# A nanobody against a TetR-type protein from Alphaproteobacteria

The target is an alphaproteobacterial protein containing a TetR-type helix-turn-helix domain. The site combines a largely helical surface, which carries both hydrophobic and charged side chains, with an adjoining loop and the start of the chain.

Target sequence: MMRNTKVKIASAANQLFSQRGFAEPGVEAIRKAADVSIRTLYKHFPSREDMVVGALAFRHFEYLAHLRDGMPSEPGERAIIHFFDRVGDWMAHTAVRGCLFVQAVASHPDSVAIQREVQRNKQEVRLEIASRLPADRQSLLTSLFLLHEGTTAAATSLGSKDACTHAVQVVRHLFATASDQSTDTGNSQSKSAVGKS

The binder is a nanobody (VHH) of 122 residues, with three variable loops, CDR1, CDR2 and CDR3, set on a framework.

Starting sequence: QVQLVESGGGVVQAGGSLRLSCAASGSGFIPSIMAWYRQAPGNVRRLVAAISTRGDKTNYEDSVRGRFTISRDNAENTVSLQMNSLKPEDTAIYYCNVLVFSLITGRASNSWGQGTQVTVSS

A model of the two together, with the target as the first chain:
């Protein structure tokens, strides 16, 4: 049940862009999909660019909720595998045509507002991965983020199931072979401060 | 702005029960995943239980599974934690957490309550 007109518009725009891409739907198509007056539409989103940003922000909210659904309470390999299982499910059922954020940037190369929104969304995906990593495994973050980007990009060509299966295999390999960054915290039993010259 | 208010904490004997409640109030937000965390003295805040947006999926820390039950009432934007068979190890400050979409900022964020103390005496 939609209880807020701004959310109703953002959700409808998200669905429309997901179905048709960004090249063809204009403001009238968005108005019609949202089932609002043109005056109401512009009251909440003064430009088509604002409508795209709103759609992306709402999409990102849905993605964050999806990624967290069933998240294990302990950080580690199991939590990261769960993350990639959720990514695979998203690509199979919601982002069937590929990542909407990548499409938005590609379609609006001169839009600073759209580029900032997508950058913020990707930074937040990095934070989601980081939150699932133990403190001594944070060095895996960039590799896992690149794996996320590659998995979502490859889902349309490999199929979402195959892309996810291979991503999970890479995750297992990274955890099995990653050198534990030796921190001295566990072994900083002070050897005597040797008085030296 | 979303405000989260926890209630239902207190002191209870081992083996007893408590029910925590958290009400999300304010305007201009859509709640999503709701959760309870706890922080024992000298420890980091840890997830205890989480419940999906529609309430159809739950997740629990292993040490509370079978003893604690999370539930939510979406009409009142509340999340509850029924805590049975309480142990001294359950003593902590309990915090509710809600992932929200702010209609004001147009962004997702985590909202946290102020916490409610649960003390289980042996």

All structures and effects on binding described here are computed predictions, not measurements. Residues are numbered sequentially along each chain, not by an antibody scheme. Each variant is made from, and compared with, the best design so far, called the parent.

## The binder loops around target Phe61

The interaction made by the variant with Leu99Asn and Phe101Tyr is predicted to lose a great deal of strength against the parent. In the starting design, both CDR3 residues lie on a mostly nonpolar patch: Leu99 against target Phe61, Leu64, Ala65 and Arg68, and Phe101 against target Val7, Ala57, Phe58 and Phe61. The variant cannot be placed reliably on the target, so its contacts are unknown. Both replacements add polarity, but this pair alone cannot show which is responsible.

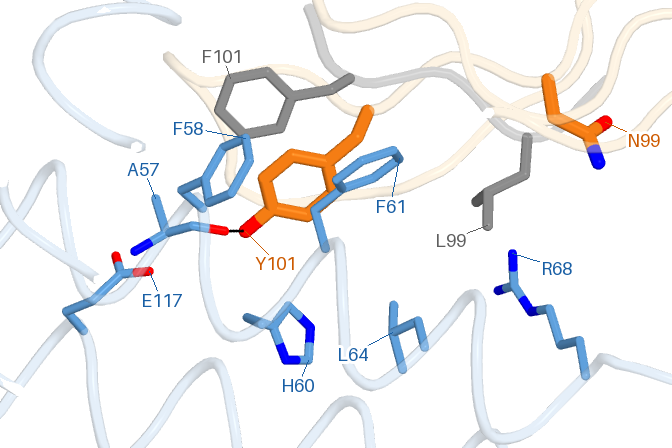
Leu99Asn and Phe101Tyr near target Ala57, Phe58, Phe61, Leu64 and Arg68, with old side chains in gray, new ones in orange and target residues in blue. Here and below, any dashes link polar atoms that lie close in one sampled model; the discussion ignores those that don't recur across predictions.

Predicted affinity for the Leu99Glu variant goes down sharply. Glutamate could in principle pair with target Arg68, but no dependable bound arrangement emerges. The leucine's other partners, target Phe61, Leu64 and Ala65, are nonpolar, so the likely costs are lost hydrophobic packing and a carboxylate drawn away from water. The starting design remains the parent.

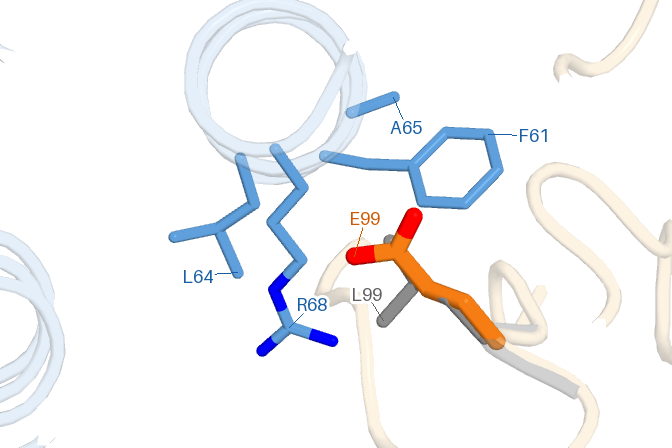
Leu99Glu, overlaid on the parent's pose, with target Phe61, Leu64, Ala65 and Arg68.

The binder bearing Ser32Ile and Leu103Val is predicted to stick to the target far worse than the parent. In the parent, Ser32 of CDR1 rests against target Phe61, while Leu103 of CDR3 meets target Asn4 and Val7. Isoleucine may crowd the aromatic ring, and valine shortens the reach of position 103. With no trustworthy model of the complex, this variant does not separate the two effects.

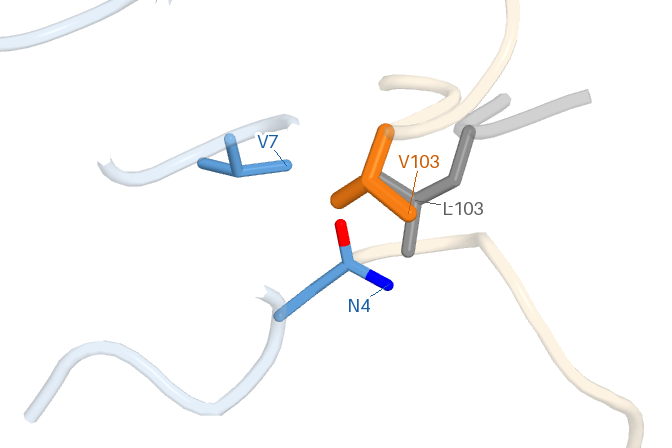
Leu103Val, overlaid on the parent's pose, beside target Asn4 and Val7.

For the Val100Asp variant, we'd expect binding to be much weaker than the parent's. Val100 in CDR3 only grazes target Phe61, and the variant's position on the target is uncertain, so direct contacts do not explain a loss this large. One possibility is that valine helps shape the loop that presents its neighbours, binder residues 99 and 101.

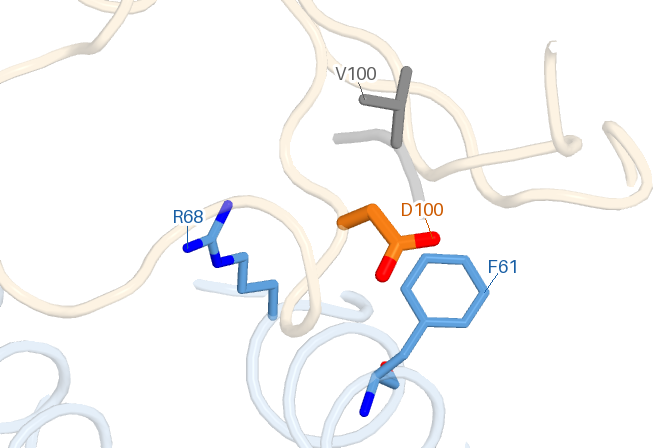
Val100Asp, superimposed on the parent's pose, with target Phe61 and Arg68.

The Phe101Tyr variant should, by prediction, bind the target far more avidly than the parent. Tyrosine keeps the ring against target Val7, Phe58 and Phe61, while the contact with target Ala57 drops away, as does that between binder Leu103 and target Val7. No hydrogen bond to the target appears for the new hydroxyl, so the contacts leave the gain unexplained. The result does point to Leu99Asn as the likely problem in the first variant. Phe101Tyr is carried forward into the new parent.

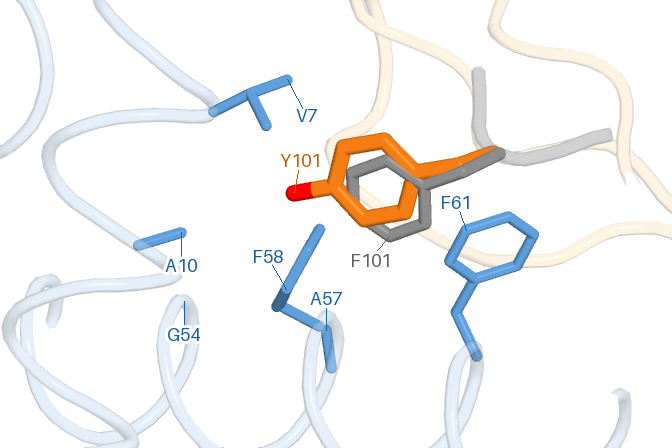
Phe101Tyr among target Val7, Ala10, Gly54, Ala57, Phe58 and Phe61.

## The nonpolar patch and its flanks

With Ile33Tyr and Leu99Trp, the modelled interaction loses strength against the parent. Position 33 in CDR1 trades its contact with target Ala65 for one with target Arg68. Trp99 keeps all the leucine's partners, adds target His60 and forms a hydrogen bond to the backbone of target Phe61.

Elsewhere, binder Leu103 regains target Val7, but binder Glu61 leaves target Ser73 and binder Lys57 comes close to the similarly charged target Arg86. The larger rings may shift how the nanobody sits, a reminder that extra local contacts need not improve the whole interface. Neither replacement is kept.

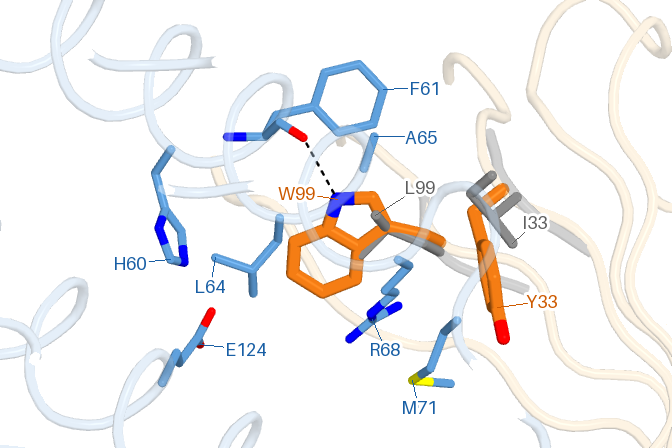
Ile33Tyr and Leu99Trp with target His60, Phe61, Leu64, Ala65 and Arg68.

Predicted affinity for the Tyr101Leu variant falls steeply. Leucine is hydrophobic, but it lacks the broad, flat face that tyrosine offers to target Val7, Phe58 and Phe61, and the variant finds no convincing placement. This suggests that shape matters here as well as nonpolar character.

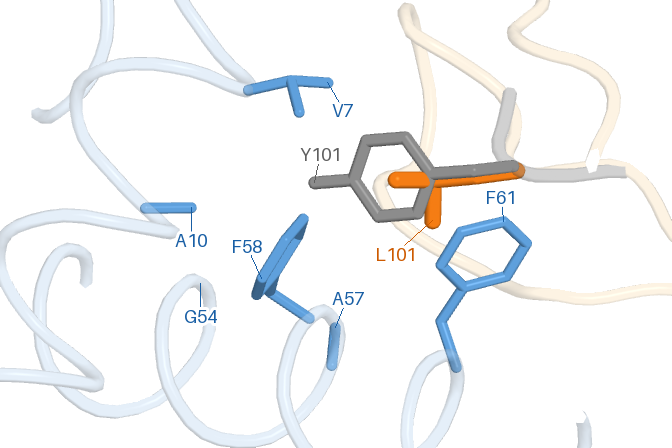
Tyr101Leu beside target Val7, Ala57, Phe58 and Phe61.

The binder bearing Ala108Met is expected to hold the target much less well than the parent. Ala108 in CDR3 sits against target Phe61 with only a methyl group for a side chain. Methionine may simply be too long for that space, although the variant's complex is too uncertain to show a clash.

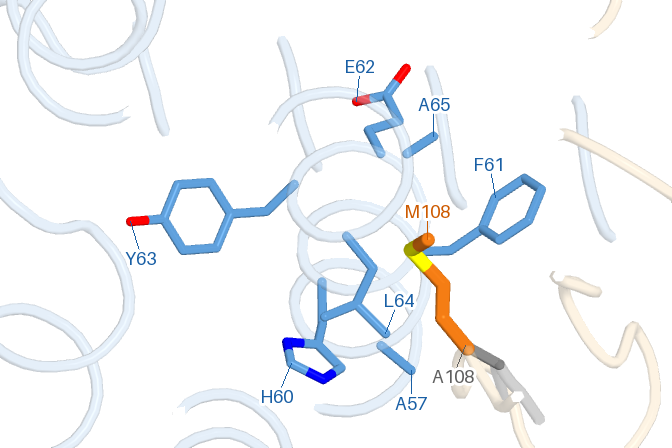
Ala108Met, laid onto the parent's pose, near target Ala57, His60, Phe61 and Leu64.

For the Tyr101Met variant, we'd expect binding to be far weaker than the parent's. A flexible thioether chain replaces the ring that lies against target Val7, Phe58 and Phe61, and no well-defined complex results. Together with the leucine result, this suggests that the two target phenylalanines favor an aromatic partner.

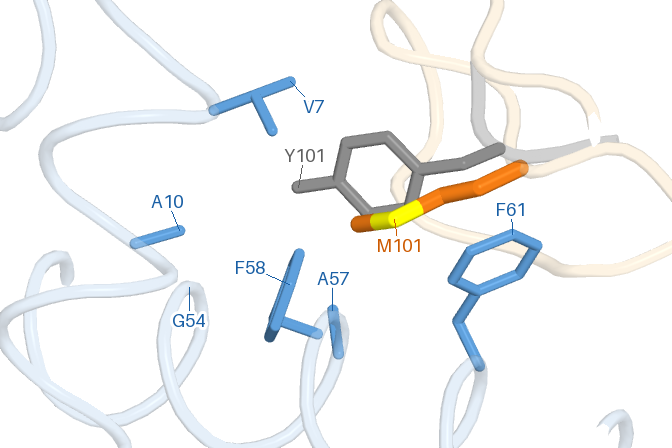
Tyr101Met with target Val7, Ala10, Phe58 and Phe61.

The variant with Tyr101Trp and Arg107Pro is predicted to bind much less avidly than the parent. In the parent, Arg107 of CDR3 forms a salt bridge with target Glu117 and lies along target Arg120 despite their shared charge. Proline cannot make that bridge and restricts the backbone, while tryptophan may be too large for the tyrosine's place. The binding geometry is unresolved, and either replacement could account for the loss.

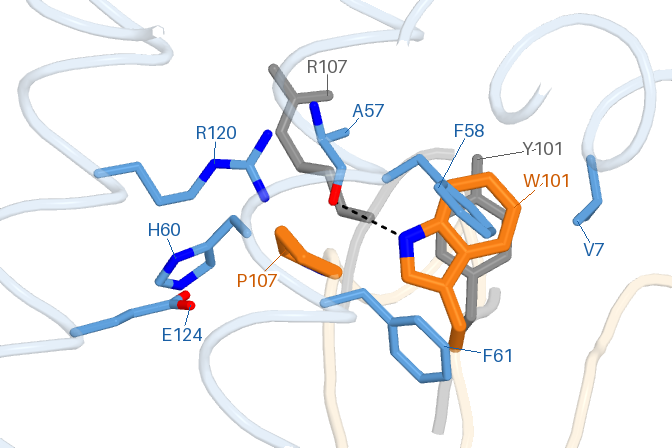
Tyr101Trp and Arg107Pro with target Val7, Phe58, Phe61, Arg120 and Glu124.

The computed interaction for the variant with Val100Lys and Arg107Ile loses much of the parent's strength. Lysine puts a long, charged side chain where valine only brushes target Phe61, and isoleucine removes the charge that pairs with target Glu117. No reliable structure distinguishes these effects. Both variants that put a charge at position 100 fare badly, though only Val100Asp tests it alone. The parent still carries just Phe101Tyr.

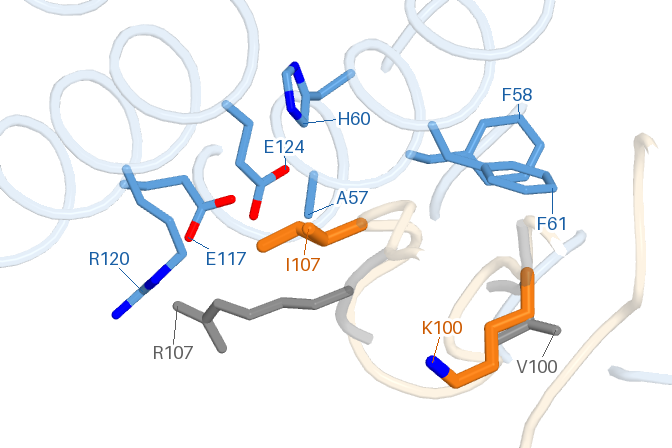
Val100Lys and Arg107Ile, overlaid on the parent's pose, with target Phe61, Glu117, Arg120 and Glu124.

## The CDR3 contact with target Arg68

Asn110Asp improves predicted binding. Asn110 in CDR3 forms a hydrogen bond with target Arg68, and aspartate turns this into a salt bridge. The two side chains are almost the same size and shape, so the gain probably comes from adding a complementary charge where the geometry already fits. Asp110 joins Tyr101 in the parent.

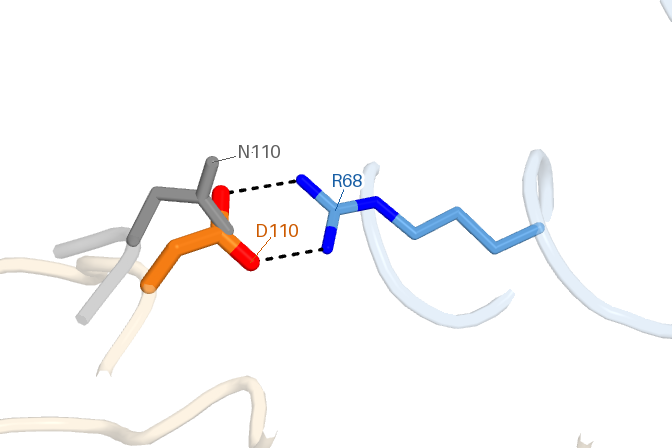
Asn110Asp beside target Arg68.

The interaction made by the Asp110His variant is predicted to be far weaker than the parent's. Histidine is bulkier and mostly neutral, so it cannot replace the salt bridge to target Arg68, and the variant has no clear bound position. The predicted preference for aspartate over both asparagine and histidine fits a site suited to a small, negative side chain.

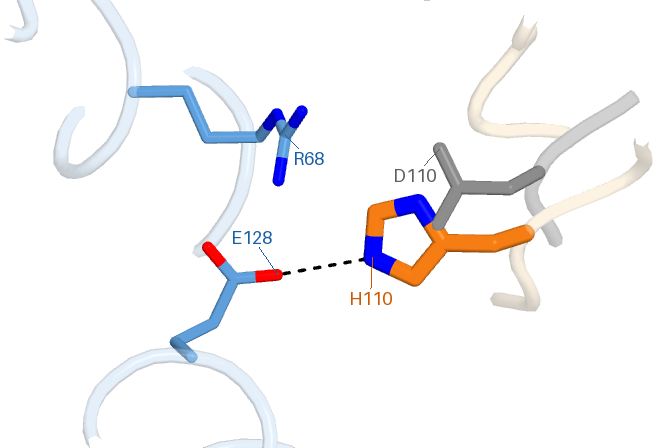
Asp110His with target Arg68 and Glu128.

## Target Asp69 and the neighbouring helical surface

Predicted affinity for the variant with Lys57Arg and Leu103Val goes up. In CDR2, Arg57 keeps the lysine's salt bridge to target Asp69 and also lies against that residue, which binder Ile33 now touches too. Val103 retains the leucine's contacts with target Asn4 and Val7.

A closer fit in either region could contribute, so neither replacement can take the credit alone, and both are carried forward. Since valine is acceptable here, Ser32Ile becomes the likelier cause of the earlier loss with Leu103Val, although the parent has since changed.

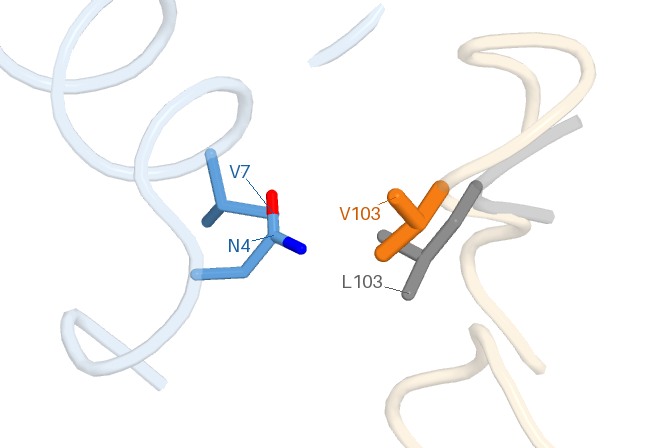
Leu103Val next to target Asn4 and Val7.

The binder bearing Leu99Val is modelled as sticking to the target far worse than the parent. Valine still meets target Phe61, Leu64 and Arg68 but no longer reaches target Ala65. It is one carbon smaller and branches closer to the backbone, so it probably fills the space less completely. Hydrophobicity alone appears insufficient at position 99.

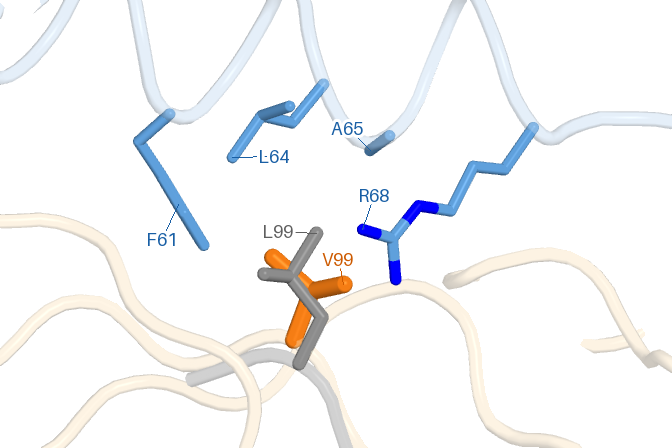
Leu99Val among target Phe61, Leu64, Ala65 and Arg68.

For the variant with Ser32Met and Arg107Glu, we'd expect much weaker binding than the parent's. Methionine adds bulk where serine meets target Phe61. Glutamate might suit target Arg120, but it would face a like charge at target Glu117, the arginine's salt-bridge partner. The variant cannot be positioned with any certainty, and neither replacement is tested alone, so crowding and repulsion both remain possible.

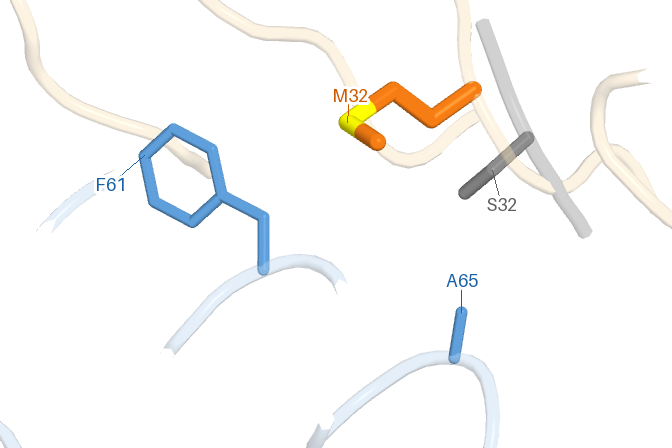
Ser32Met beside target Phe61 and Ala65.

The Arg57Asp variant is expected to bind the target about as well as the parent does. The packing and salt bridge with target Asp69 disappear, leaving two negative charges close together, so the contacts do not explain the tolerance. This charge pair may contribute little, perhaps because water screens it, which also cautions against crediting Lys57Arg for the earlier gain. The parent keeps Arg57.

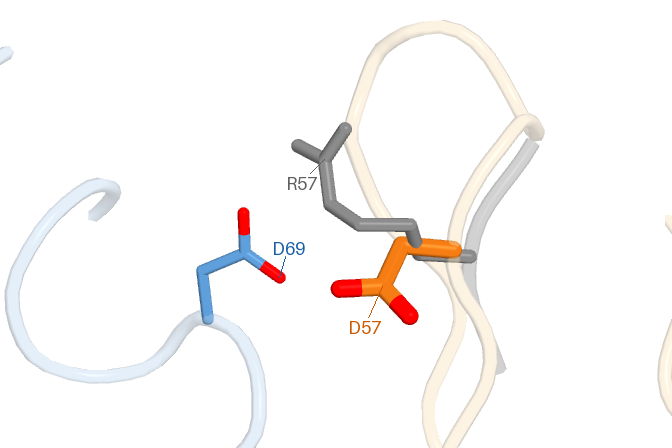
Arg57Asp beside target Asp69.

Ile33Phe has essentially no effect on predicted binding. Isoleucine touches target Ala65 and Asp69, whereas phenylalanine leans on target Arg68. Elsewhere, binder Arg46 loses its salt bridge to target Glu74, and binder Asp62 comes near that same negative residue. Either the new packing offsets these changes or they matter little. Tolerance of a ring here hints that Leu99Trp is the costlier half of its pairing with Ile33Tyr, without proving it. The parent keeps Ile33.

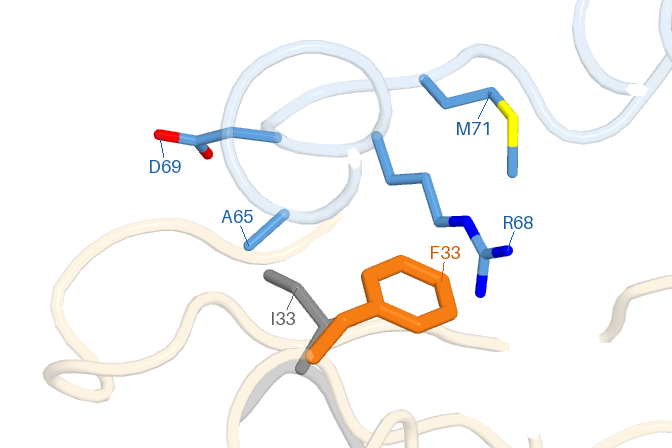
Ile33Phe with target Ala65, Arg68, Asp69 and Met71.

## The interface as a whole

The best design overall carries Lys57Arg, Phe101Tyr, Leu103Val and Asn110Asp. It is predicted to bind far better than the starting design, and its interface is modelled with confidence.

Final sequence: QVQLVESGGGVVQAGGSLRLSCAASGSGFIPSIMAWYRQAPGNVRRLVAAISTRGDRTNYEDSVRGRFTISRDNAENTVSLQMNSLKPEDTAIYYCNVLVYSVITGRASDSWGQGTQVTVSS

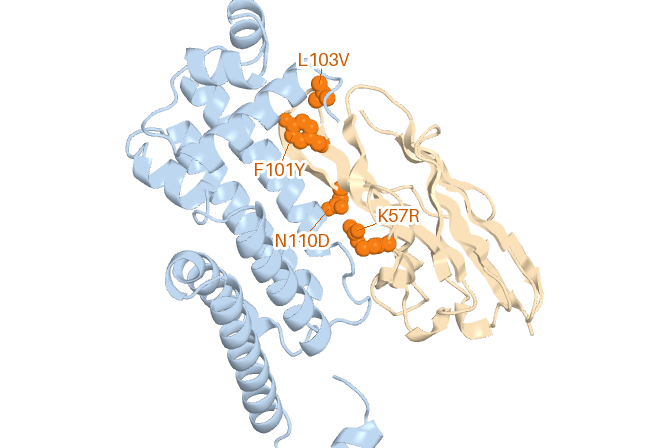
The whole final complex, with the target in pale blue, the binder in pale orange and the side chains from Lys57Arg, Phe101Tyr, Leu103Val and Asn110Asp as orange spheres.

The predictions favor a binder that fits closely around target Phe61, which is met by binder Ile30, Ser32, Leu99, Tyr101 and Ala108. The clearest preferences lie in CDR3. Position 99 favors leucine, which reaches across target Phe61, Leu64, Ala65 and Arg68. Position 101 favors an aromatic ring against target Val7, Phe58 and Phe61, with tyrosine well ahead of phenylalanine. Position 110 favors aspartate opposite target Arg68, and binder Val100 and Ala108 are best left as they are.

The case for a small residue at binder position 32 and for arginine at 107, facing target Glu117, is less certain because it rests on paired replacements. Valine serves at binder position 103, while position 33 accepts phenylalanine and position 57 even accepts a charge reversal, so not every modelled salt bridge deserves equal weight. On the binder, the predictions argue against a shorter or polar side chain at 99, a charge at 100, a nonaromatic residue at 101, added bulk at 108 and loss of the negative charge at 110.